The target is a MIP18 family-like domain-containing protein from Bacteria candidate phyla.

Target sequence: MSLNADEIRECIRQNVNDPELGINVVDLGLLYDVEIRAEKDVRIEMTLTTMGCPLYDVIEAEIVRVLRAKYGDDVDVEVEFVFDPPWTPDMMSEDARMELGFV

Starting nanobody (VHH) sequence, numbered sequentially: EVQLLESGGGEVQPGGSLRLSCAASGFTFDDWSSSWYRQAPGKQREWVSTIFSDGDAYYAESVKGRFTISRDNAKNTLYLQMSSLRAEDTAVYYCAKWQHYIGGYIFIYIMYWGQGTLVTVKP

Computed backbone of the complex, before any changes:
Amino acid sequence: MSLNADEIRECIRQNVNDPELGINVVDLGLLYDVEIRAEKDVRIEMTLTTMGCPLYDVIEAEIVRVLRAKYGDDVDVEVEFVFDPPWTPDMMSEDARMELGFV
Amino acid sequence: EVQLLESGGGEVQPGGSLRLSCAASGFTFDDWSSSWYRQAPGKQREWVSTIFSDGDAYYAESVKGRFTISRDNAKNTLYLQMSSLRAEDTAVYYCAKWQHYIGGYIFIYIMYWGQGTLVTVKP
């Protein structure tokens, strides 16, 4: 199965949640970019709601697991956490903002 | 004052087992999430396992199937059951506890670390 950035984003949206909020990382506005670097090589650019968030290890492990389950164990997945631009609540989907009590 | 104290480290033969404990004091909450990390000499600290306040547990690939994280909320104690130990598991093991808050537009994490317990797997 060949890699496709839109399909990877949707796969992450359907399968990878913030484990304490119960909301997927895409609707939380945490997924900044999906870059296909080669046939079996993908870079995931993400952020966190705050610097020093202890969840990044779990989220990274889940992204790798989910993408390998769909595309094969030979897929190289690099997850890079970036903080520029800084995350803001406006990056969340409308549904996520309403669920967390943001106006 | 919040304190975390790890214990249960020691020397073990390859293929052996150990159970690490992390006793917490100064906590007034039962809803903290907890993790184990380890640091081998000359290497960066690496994540081992996390258990969330709801009991869901996650593991680094290098320990999955061999290590089990658990907790006893009544004793405010975190455990790491290690089996099938290998030389590369030799490290100082640290526990950490954290909690988060959501207050409108703010996510805050409060995180505490223990002092570590040494695990040595003989070559």

All structures and effects described here come from computational assessment of the interface, and none has been measured experimentally.

## Design 1: Ser33 to Phe

Substituting Ser33 to Phe in the binder's CDR1 is predicted to impair binding severely relative to the starting design, the initial incumbent. Serine forms a hydrogen bond with target Glu20, whereas the variant cannot be placed reliably on the target. Phenylalanine removes the hydroxyl and adds a bulky ring, and either change could be responsible.

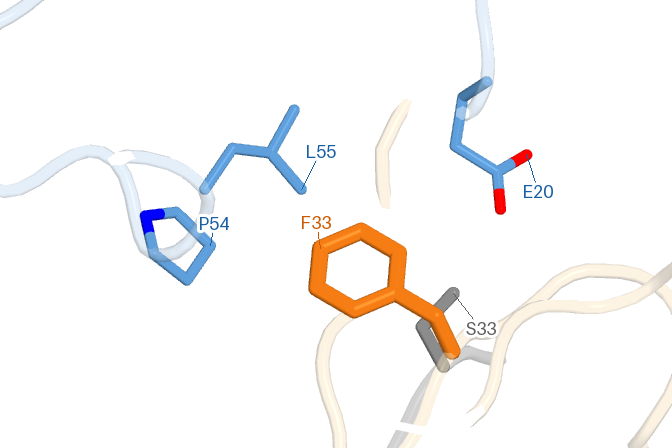
Ser33 to Phe, with the old side chain in gray, the new one in orange and target Glu20, Pro54 and Leu55 in blue. Here and below, any dashes link polar atoms that lie close in one sampled model; only those that persist from model to model count as bonds in the text.

## Design 2: Trp98 to Lys

In CDR3, Trp98 to Lys is predicted to impair binding greatly. The incumbent's indole rests against target Pro54 and Leu55, and no dependable complex emerges with lysine. A flexible, charged chain is probably a poor replacement for a broad ring on this nonpolar surface.

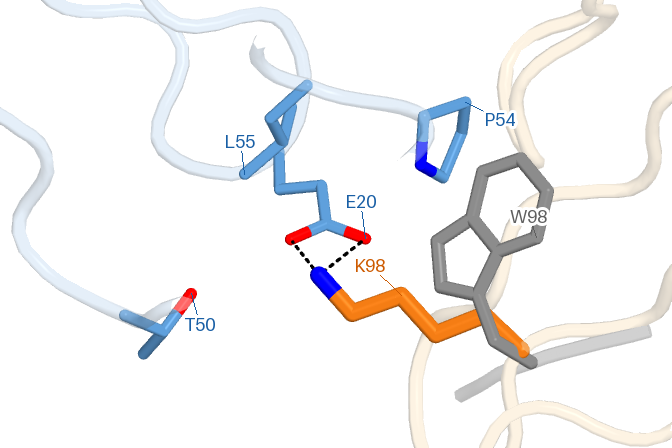
Trp98 to Lys, shown with target Glu20, Thr50, Pro54 and Leu55.

## Design 3: Tyr105 to Ile

Changing Tyr105 to Ile, also in CDR3, is predicted to impair binding. Tyrosine lies against target Pro89, while isoleucine keeps no consistent contact with the target. The lost contact may contribute, although an effect of the β-branched residue on the shape of the loop is also plausible.

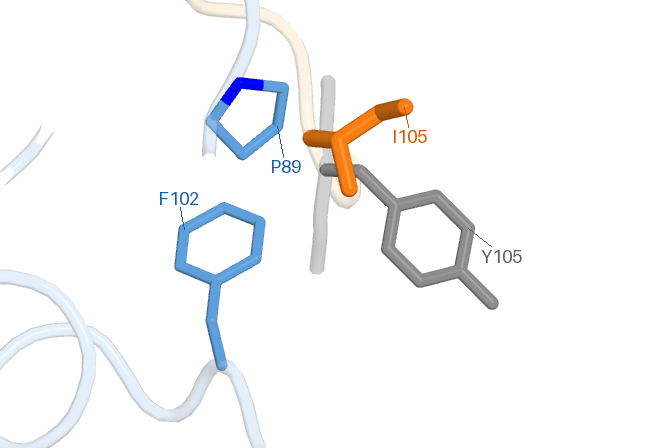
Tyr105 to Ile, shown with target Pro89 and Phe102.

## Design 4: Tyr58 to Val

The CDR2 substitution Tyr58 to Val is predicted to impair binding strongly. In the incumbent, the tyrosine covers Val58 and Glu62 on a target helix, and with valine the binding arrangement becomes uncertain. Valine is hydrophobic but may be too short to reach across the same surface.

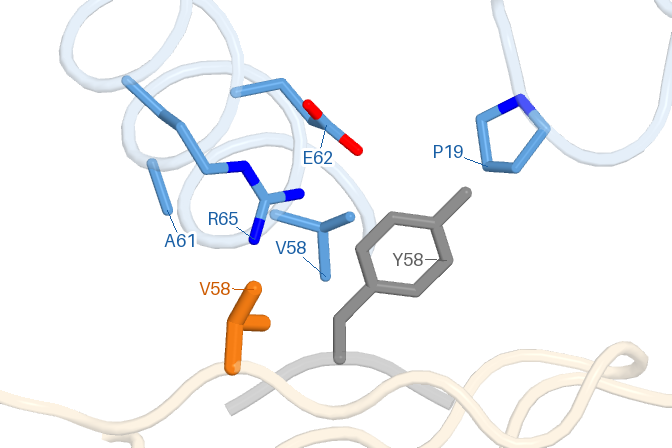
Binder Tyr58 to Val, with target Val58, Ala61, Glu62 and Arg65.

## Design 5: Phe52 to Tyr

Phe52 to Tyr adds a single hydroxyl to CDR2 and is predicted to impair binding severely. The phenylalanine sits among target Pro19, Glu20, Leu55 and Val58, but the variant yields no trustworthy model of the complex. This largely nonpolar site may lack either the room or a hydrogen-bonding partner for the hydroxyl.

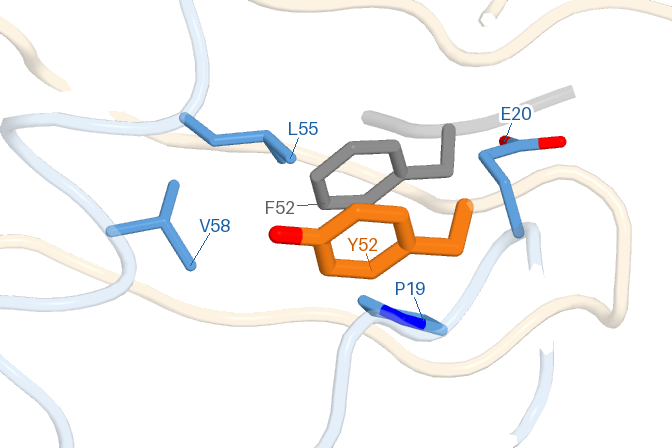
Phe52 to Tyr, shown with target Pro19, Glu20, Leu55 and Val58.

## Design 6: Tyr105 to Met

Substituting Tyr105 to Met in CDR3 is predicted to impair binding greatly. The ring that meets target Pro89 is removed, and the binder no longer adopts a well-defined position. That contact alone does not readily explain so large an effect.

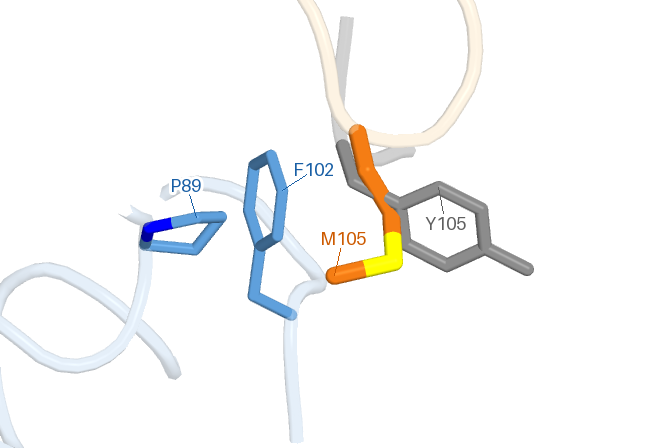
Tyr105 to Met, shown with target Pro89 and Phe102.

## Design 7: Phe107 to His

Further along CDR3, Phe107 to His is predicted to impair binding. Phenylalanine contacts target Leu21, Thr49 and Trp87. Histidine retains Leu21 and makes a backbone hydrogen bond to target Thr50, but loses Thr49 and Trp87. The smaller, more polar ring appears to fill this mostly hydrophobic site less well.

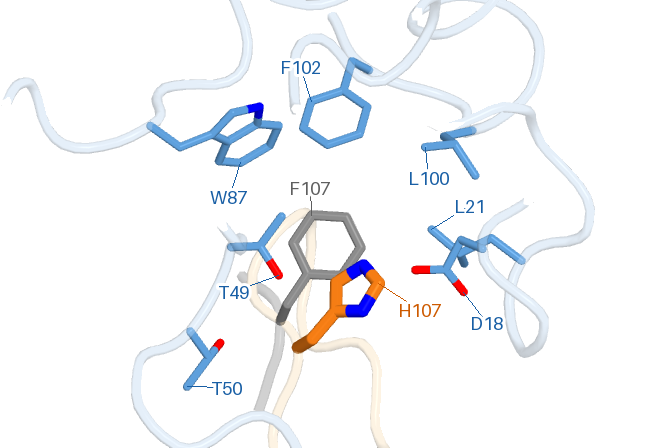
Phe107 to His, shown with target Leu21, Thr49, Thr50 and Trp87.

## Design 8: Tyr109 to Gly

The CDR3 substitution Tyr109 to Gly is predicted to impair binding strongly. Tyrosine leans on target Cys53 and Pro54, and the glycine variant has no reliable placement. Removing the side chain entirely probably leaves this patch uncovered and may also loosen the binder's backbone.

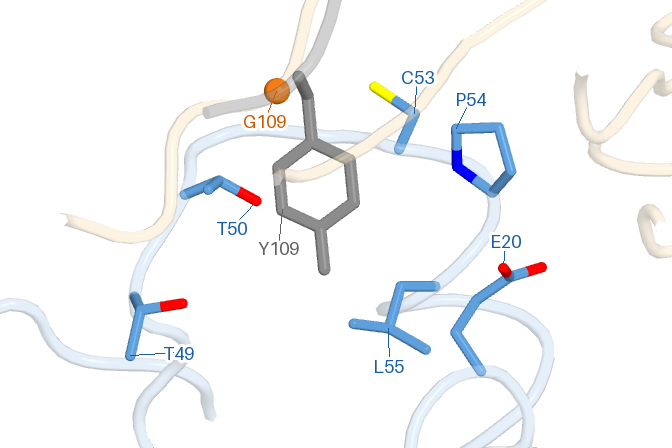
Tyr109 to Gly, shown with target Thr50, Cys53 and Pro54.

## Design 9: Trp98 to Glu

Changing Trp98 to Glu in CDR3 is predicted to impair binding severely. The indole that covers target Pro54 and Leu55 is gone, and no credible complex is obtained. As with lysine, loss of nonpolar surface is a likely cause, and a carboxylate near target Glu20 could add repulsion.

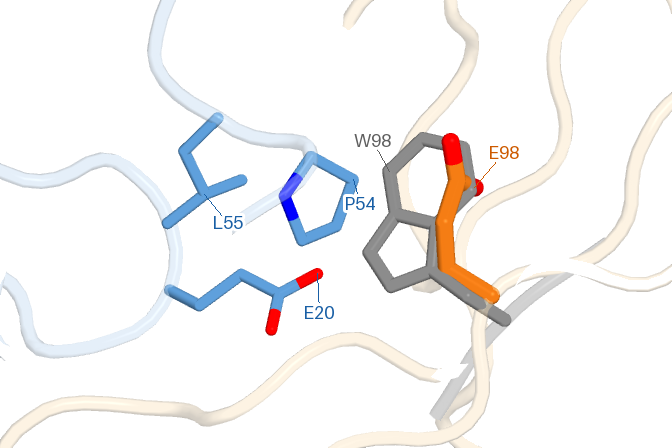
Trp98 to Glu, with the variant laid onto the incumbent's pose and target Glu20, Pro54 and Leu55 drawn.

## Design 10: Trp98 to Ala

Truncating Trp98 to Ala is predicted to impair binding greatly. A methyl group replaces the ring that spans target Pro54 and Leu55, and the binder's position becomes uncertain. Because alanine is uncharged, the result suggests that losing the large ring is damaging in itself, apart from any charge introduced.

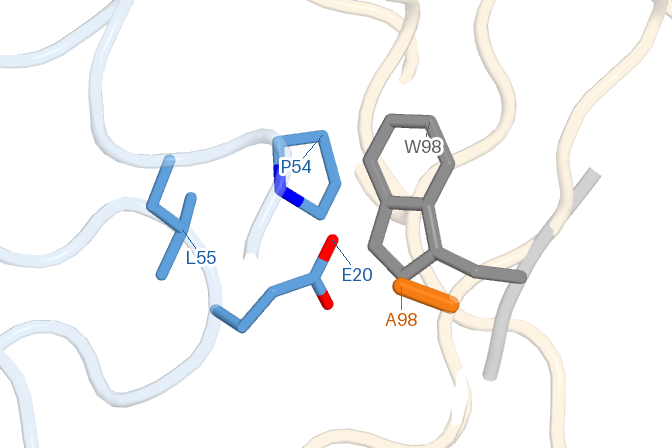
Trp98 to Ala, shown with target Glu20, Pro54 and Leu55.

## Design 11: Phe107 to Glu

In CDR3, Phe107 to Glu is predicted to impair binding. Glutamate stays against target Thr49 and forms a hydrogen bond with it, but gives up the contacts with target Leu21 and Trp87. As with histidine, a new polar interaction does not seem to repay the lost hydrophobic packing.

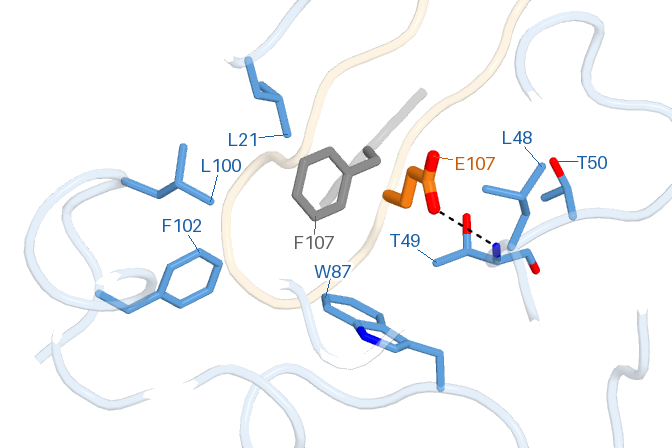
Phe107 to Glu, shown with target Leu21, Thr49, Trp87 and Phe102.

## Design 12: Phe107 to Ser

Substituting Phe107 to Ser is predicted to impair binding strongly, so the starting design remains the incumbent. The variant gives no dependable complex from which to read new contacts. Serine is presumably too small to bridge target Leu21, Thr49 and Trp87, whereas the longer histidine and glutamate each preserve part of that packing and cost less.

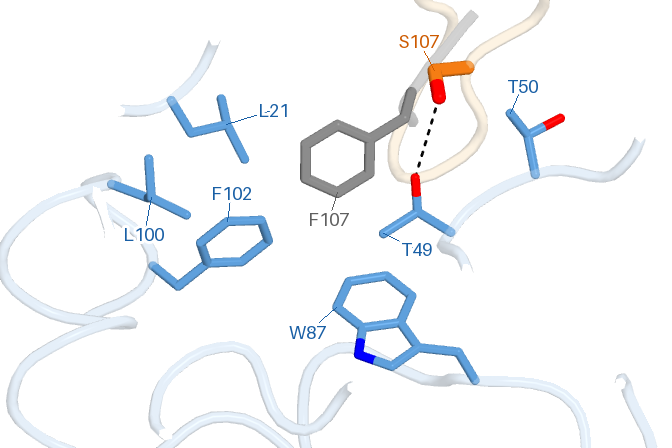
Phe107 to Ser, shown with target Leu21, Thr49, Trp87 and Phe102.

## Design 13: His100 to Arg

The CDR3 substitution His100 to Arg is predicted to improve binding, and this design becomes the incumbent. Histidine simply rests against target Glu20. Arginine forms salt bridges with target Asp18 and Glu20 and lies along Glu20 and Leu21. Its length and sustained positive charge probably suit this acidic loop better than the shorter, mostly neutral histidine.

Nearby contacts also shift. Binder Trp98 now reaches target Glu20, binder Phe107 gains a backbone hydrogen bond to target Thr50, and binder Ile102 loses contact with target Leu21.

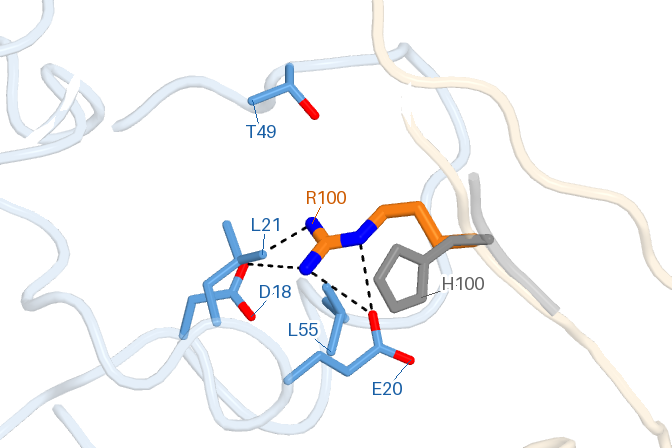
His100 to Arg, shown with target Asp18, Glu20 and Leu21.

## Design 14: Tyr109 to Val

With Arg100 in place, Tyr109 to Val in CDR3 is predicted to improve binding. In the incumbent, the tyrosine contacts target Thr50, Gly52, Cys53 and Pro54 and forms a hydrogen bond to the Gly52 backbone. Valine keeps only Thr50 and Cys53. However, binder framework residue Tyr37 now meets target Pro54 and binder Trp98 meets target Cys53, while binder Phe52 loses target Leu55.

A compact hydrophobic residue may let its neighbours settle against the target while still supplying packing that glycine cannot. The new incumbent carries both Arg100 and Val109.

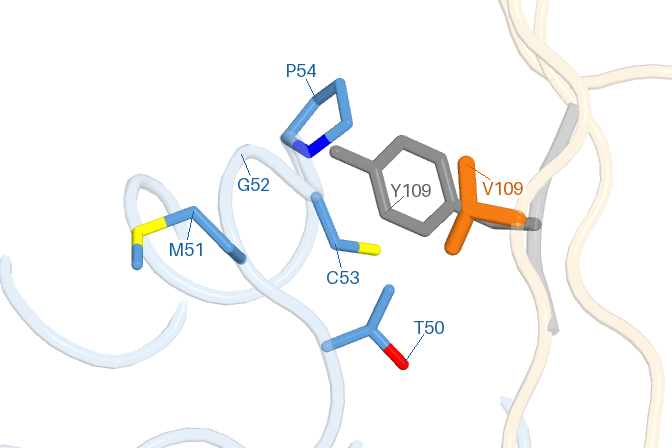
Tyr109 to Val, shown with target Thr50, Gly52, Cys53 and Pro54.

## Design 15: Asp56 to Lys

Changing Asp56 to Lys in CDR2 is predicted to leave binding essentially unchanged, and the substitution is not carried forward. Aspartate has no persistent contact with the target, and lysine only grazes target Pro19. Tolerance of a charge reversal is consistent with a position at the edge of the interface.

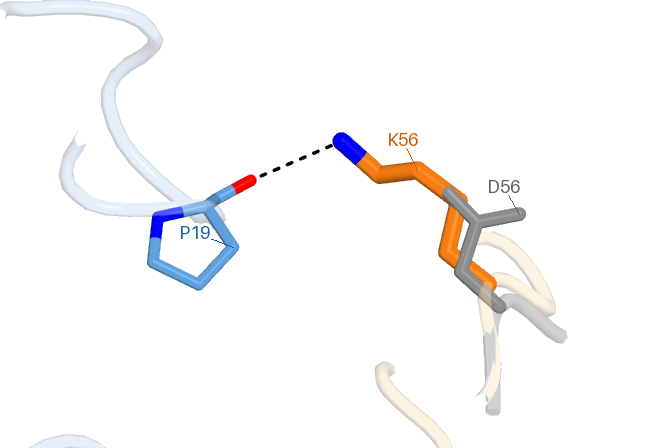
Asp56 to Lys, shown with target Pro19.

## Design 16: Tyr105 to Gly

In CDR3, Tyr105 to Gly is predicted to have little effect on binding, and the incumbent is retained. The tyrosine now lies against target Phe102. Glycine merely brushes target Pro89 and Phe102, while binder Ile102 regains contact with target Leu21.

The ring therefore appears dispensable in this design. The contacts do not explain why isoleucine and methionine fare worse, and those variants lack Arg100 and Val109, so the comparison is indirect.

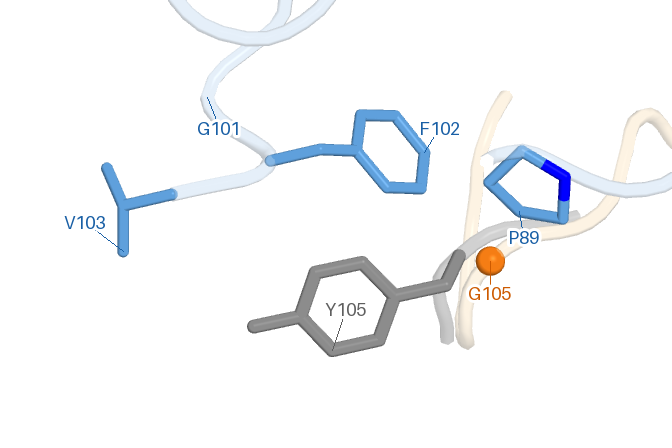
Tyr105 to Gly, shown with target Pro89, Gly101, Phe102 and Val103.

## Design 17: Trp98 to Phe

Substituting Trp98 to Phe in CDR3 is predicted to impair binding. In the incumbent, tryptophan spans target Glu20, Cys53, Pro54 and Leu55. Phenylalanine holds Cys53 and Pro54 but loses Glu20 and Leu55, and a contact gained between binder Arg100 and target Leu21 does not compensate. Aromatic character alone seems insufficient without the full breadth of the indole.

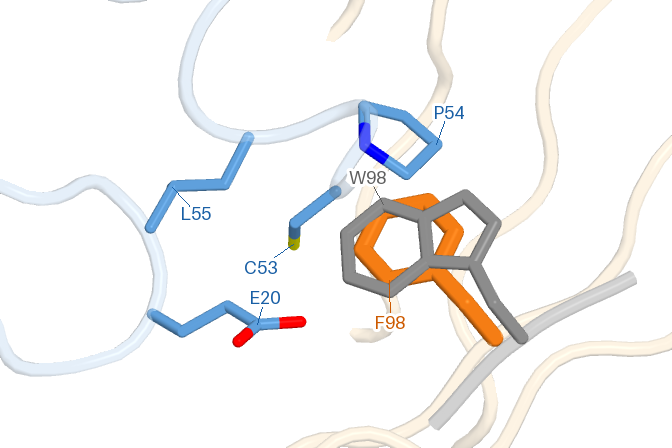
Trp98 to Phe, shown with target Glu20, Cys53, Pro54 and Leu55.

## Design 18: Thr50 to Tyr

In the binder's CDR2, Thr50 to Tyr is predicted to impair binding severely, and the incumbent stands. Threonine sits against target Val58, while the tyrosine variant cannot be positioned with confidence. A large ring probably crowds this site, since binder Trp47, Phe52 and Tyr58 already converge on the same valine.

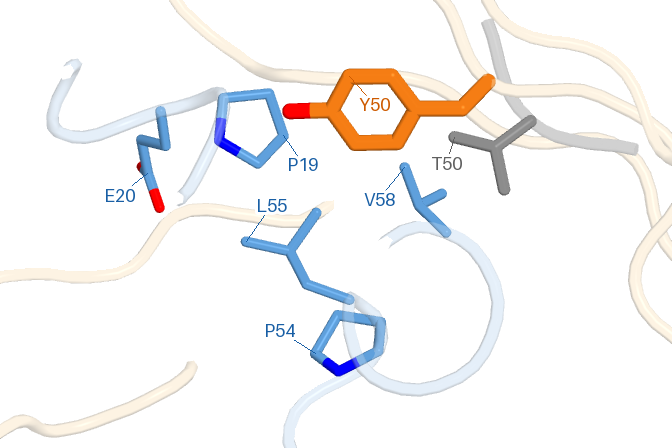
Binder Thr50 to Tyr, with target Pro19, Glu20, Pro54, Leu55 and Val58.

## Final design and interface preferences

The best design overall is design 14, which combines His100 to Arg with Tyr109 to Val. Together these substitutions are predicted to improve binding greatly over the starting design, and the interface is modelled with confidence.

Final sequence: EVQLLESGGGEVQPGGSLRLSCAASGFTFDDWSSSWYRQAPGKQREWVSTIFSDGDAYYAESVKGRFTISRDNAKNTLYLQMSSLRAEDTAVYYCAKWQRYIGGYIFIVIMYWGQGTLVTVKP

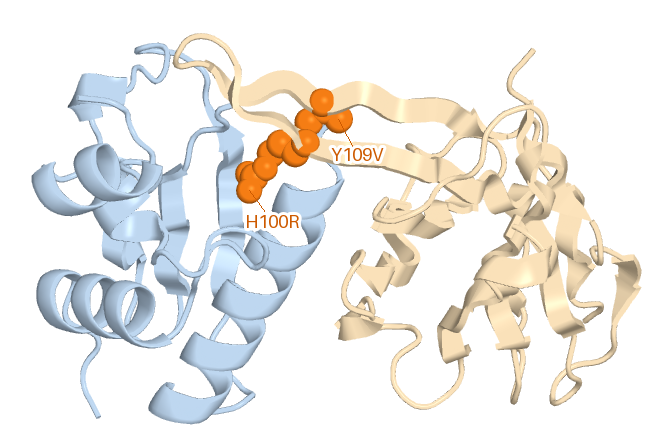
The final complex, with the target in pale blue, the binder in pale orange and the substituted side chains Arg100 and Val109 as orange spheres.

The predictions favor a closely fitted, largely hydrophobic interface, together with a long, positively charged side chain at binder position 100 to pair with target Asp18 and Glu20. Elsewhere in CDR3, they favor tryptophan at 98 across target Glu20, Cys53, Pro54 and Leu55, and phenylalanine at 107 against target Leu21, Thr49, Trp87 and Phe102. At 109, a compact valine beside target Thr50 and Cys53 is preferred, at least when Arg100 is present.

Around target Val58, the favored binder residues are a small threonine at 50, phenylalanine at 52 and tyrosine at 58. The binder's framework also takes part, with Tyr37 hydrogen bonded to target Asp57 and Trp47 lying against target Asp57, Val58 and Ala61, although neither position is varied here. Binder position 56 tolerates either charge, while the response at 105 depends on the replacement or the surrounding sequence.

The predictions disfavor smaller or charged residues at binder position 98, polar residues at 107, glycine at 109 and shortening to valine at 58. They also argue against bulky rings at 33 and 50, and against even one added hydroxyl on the ring at 52.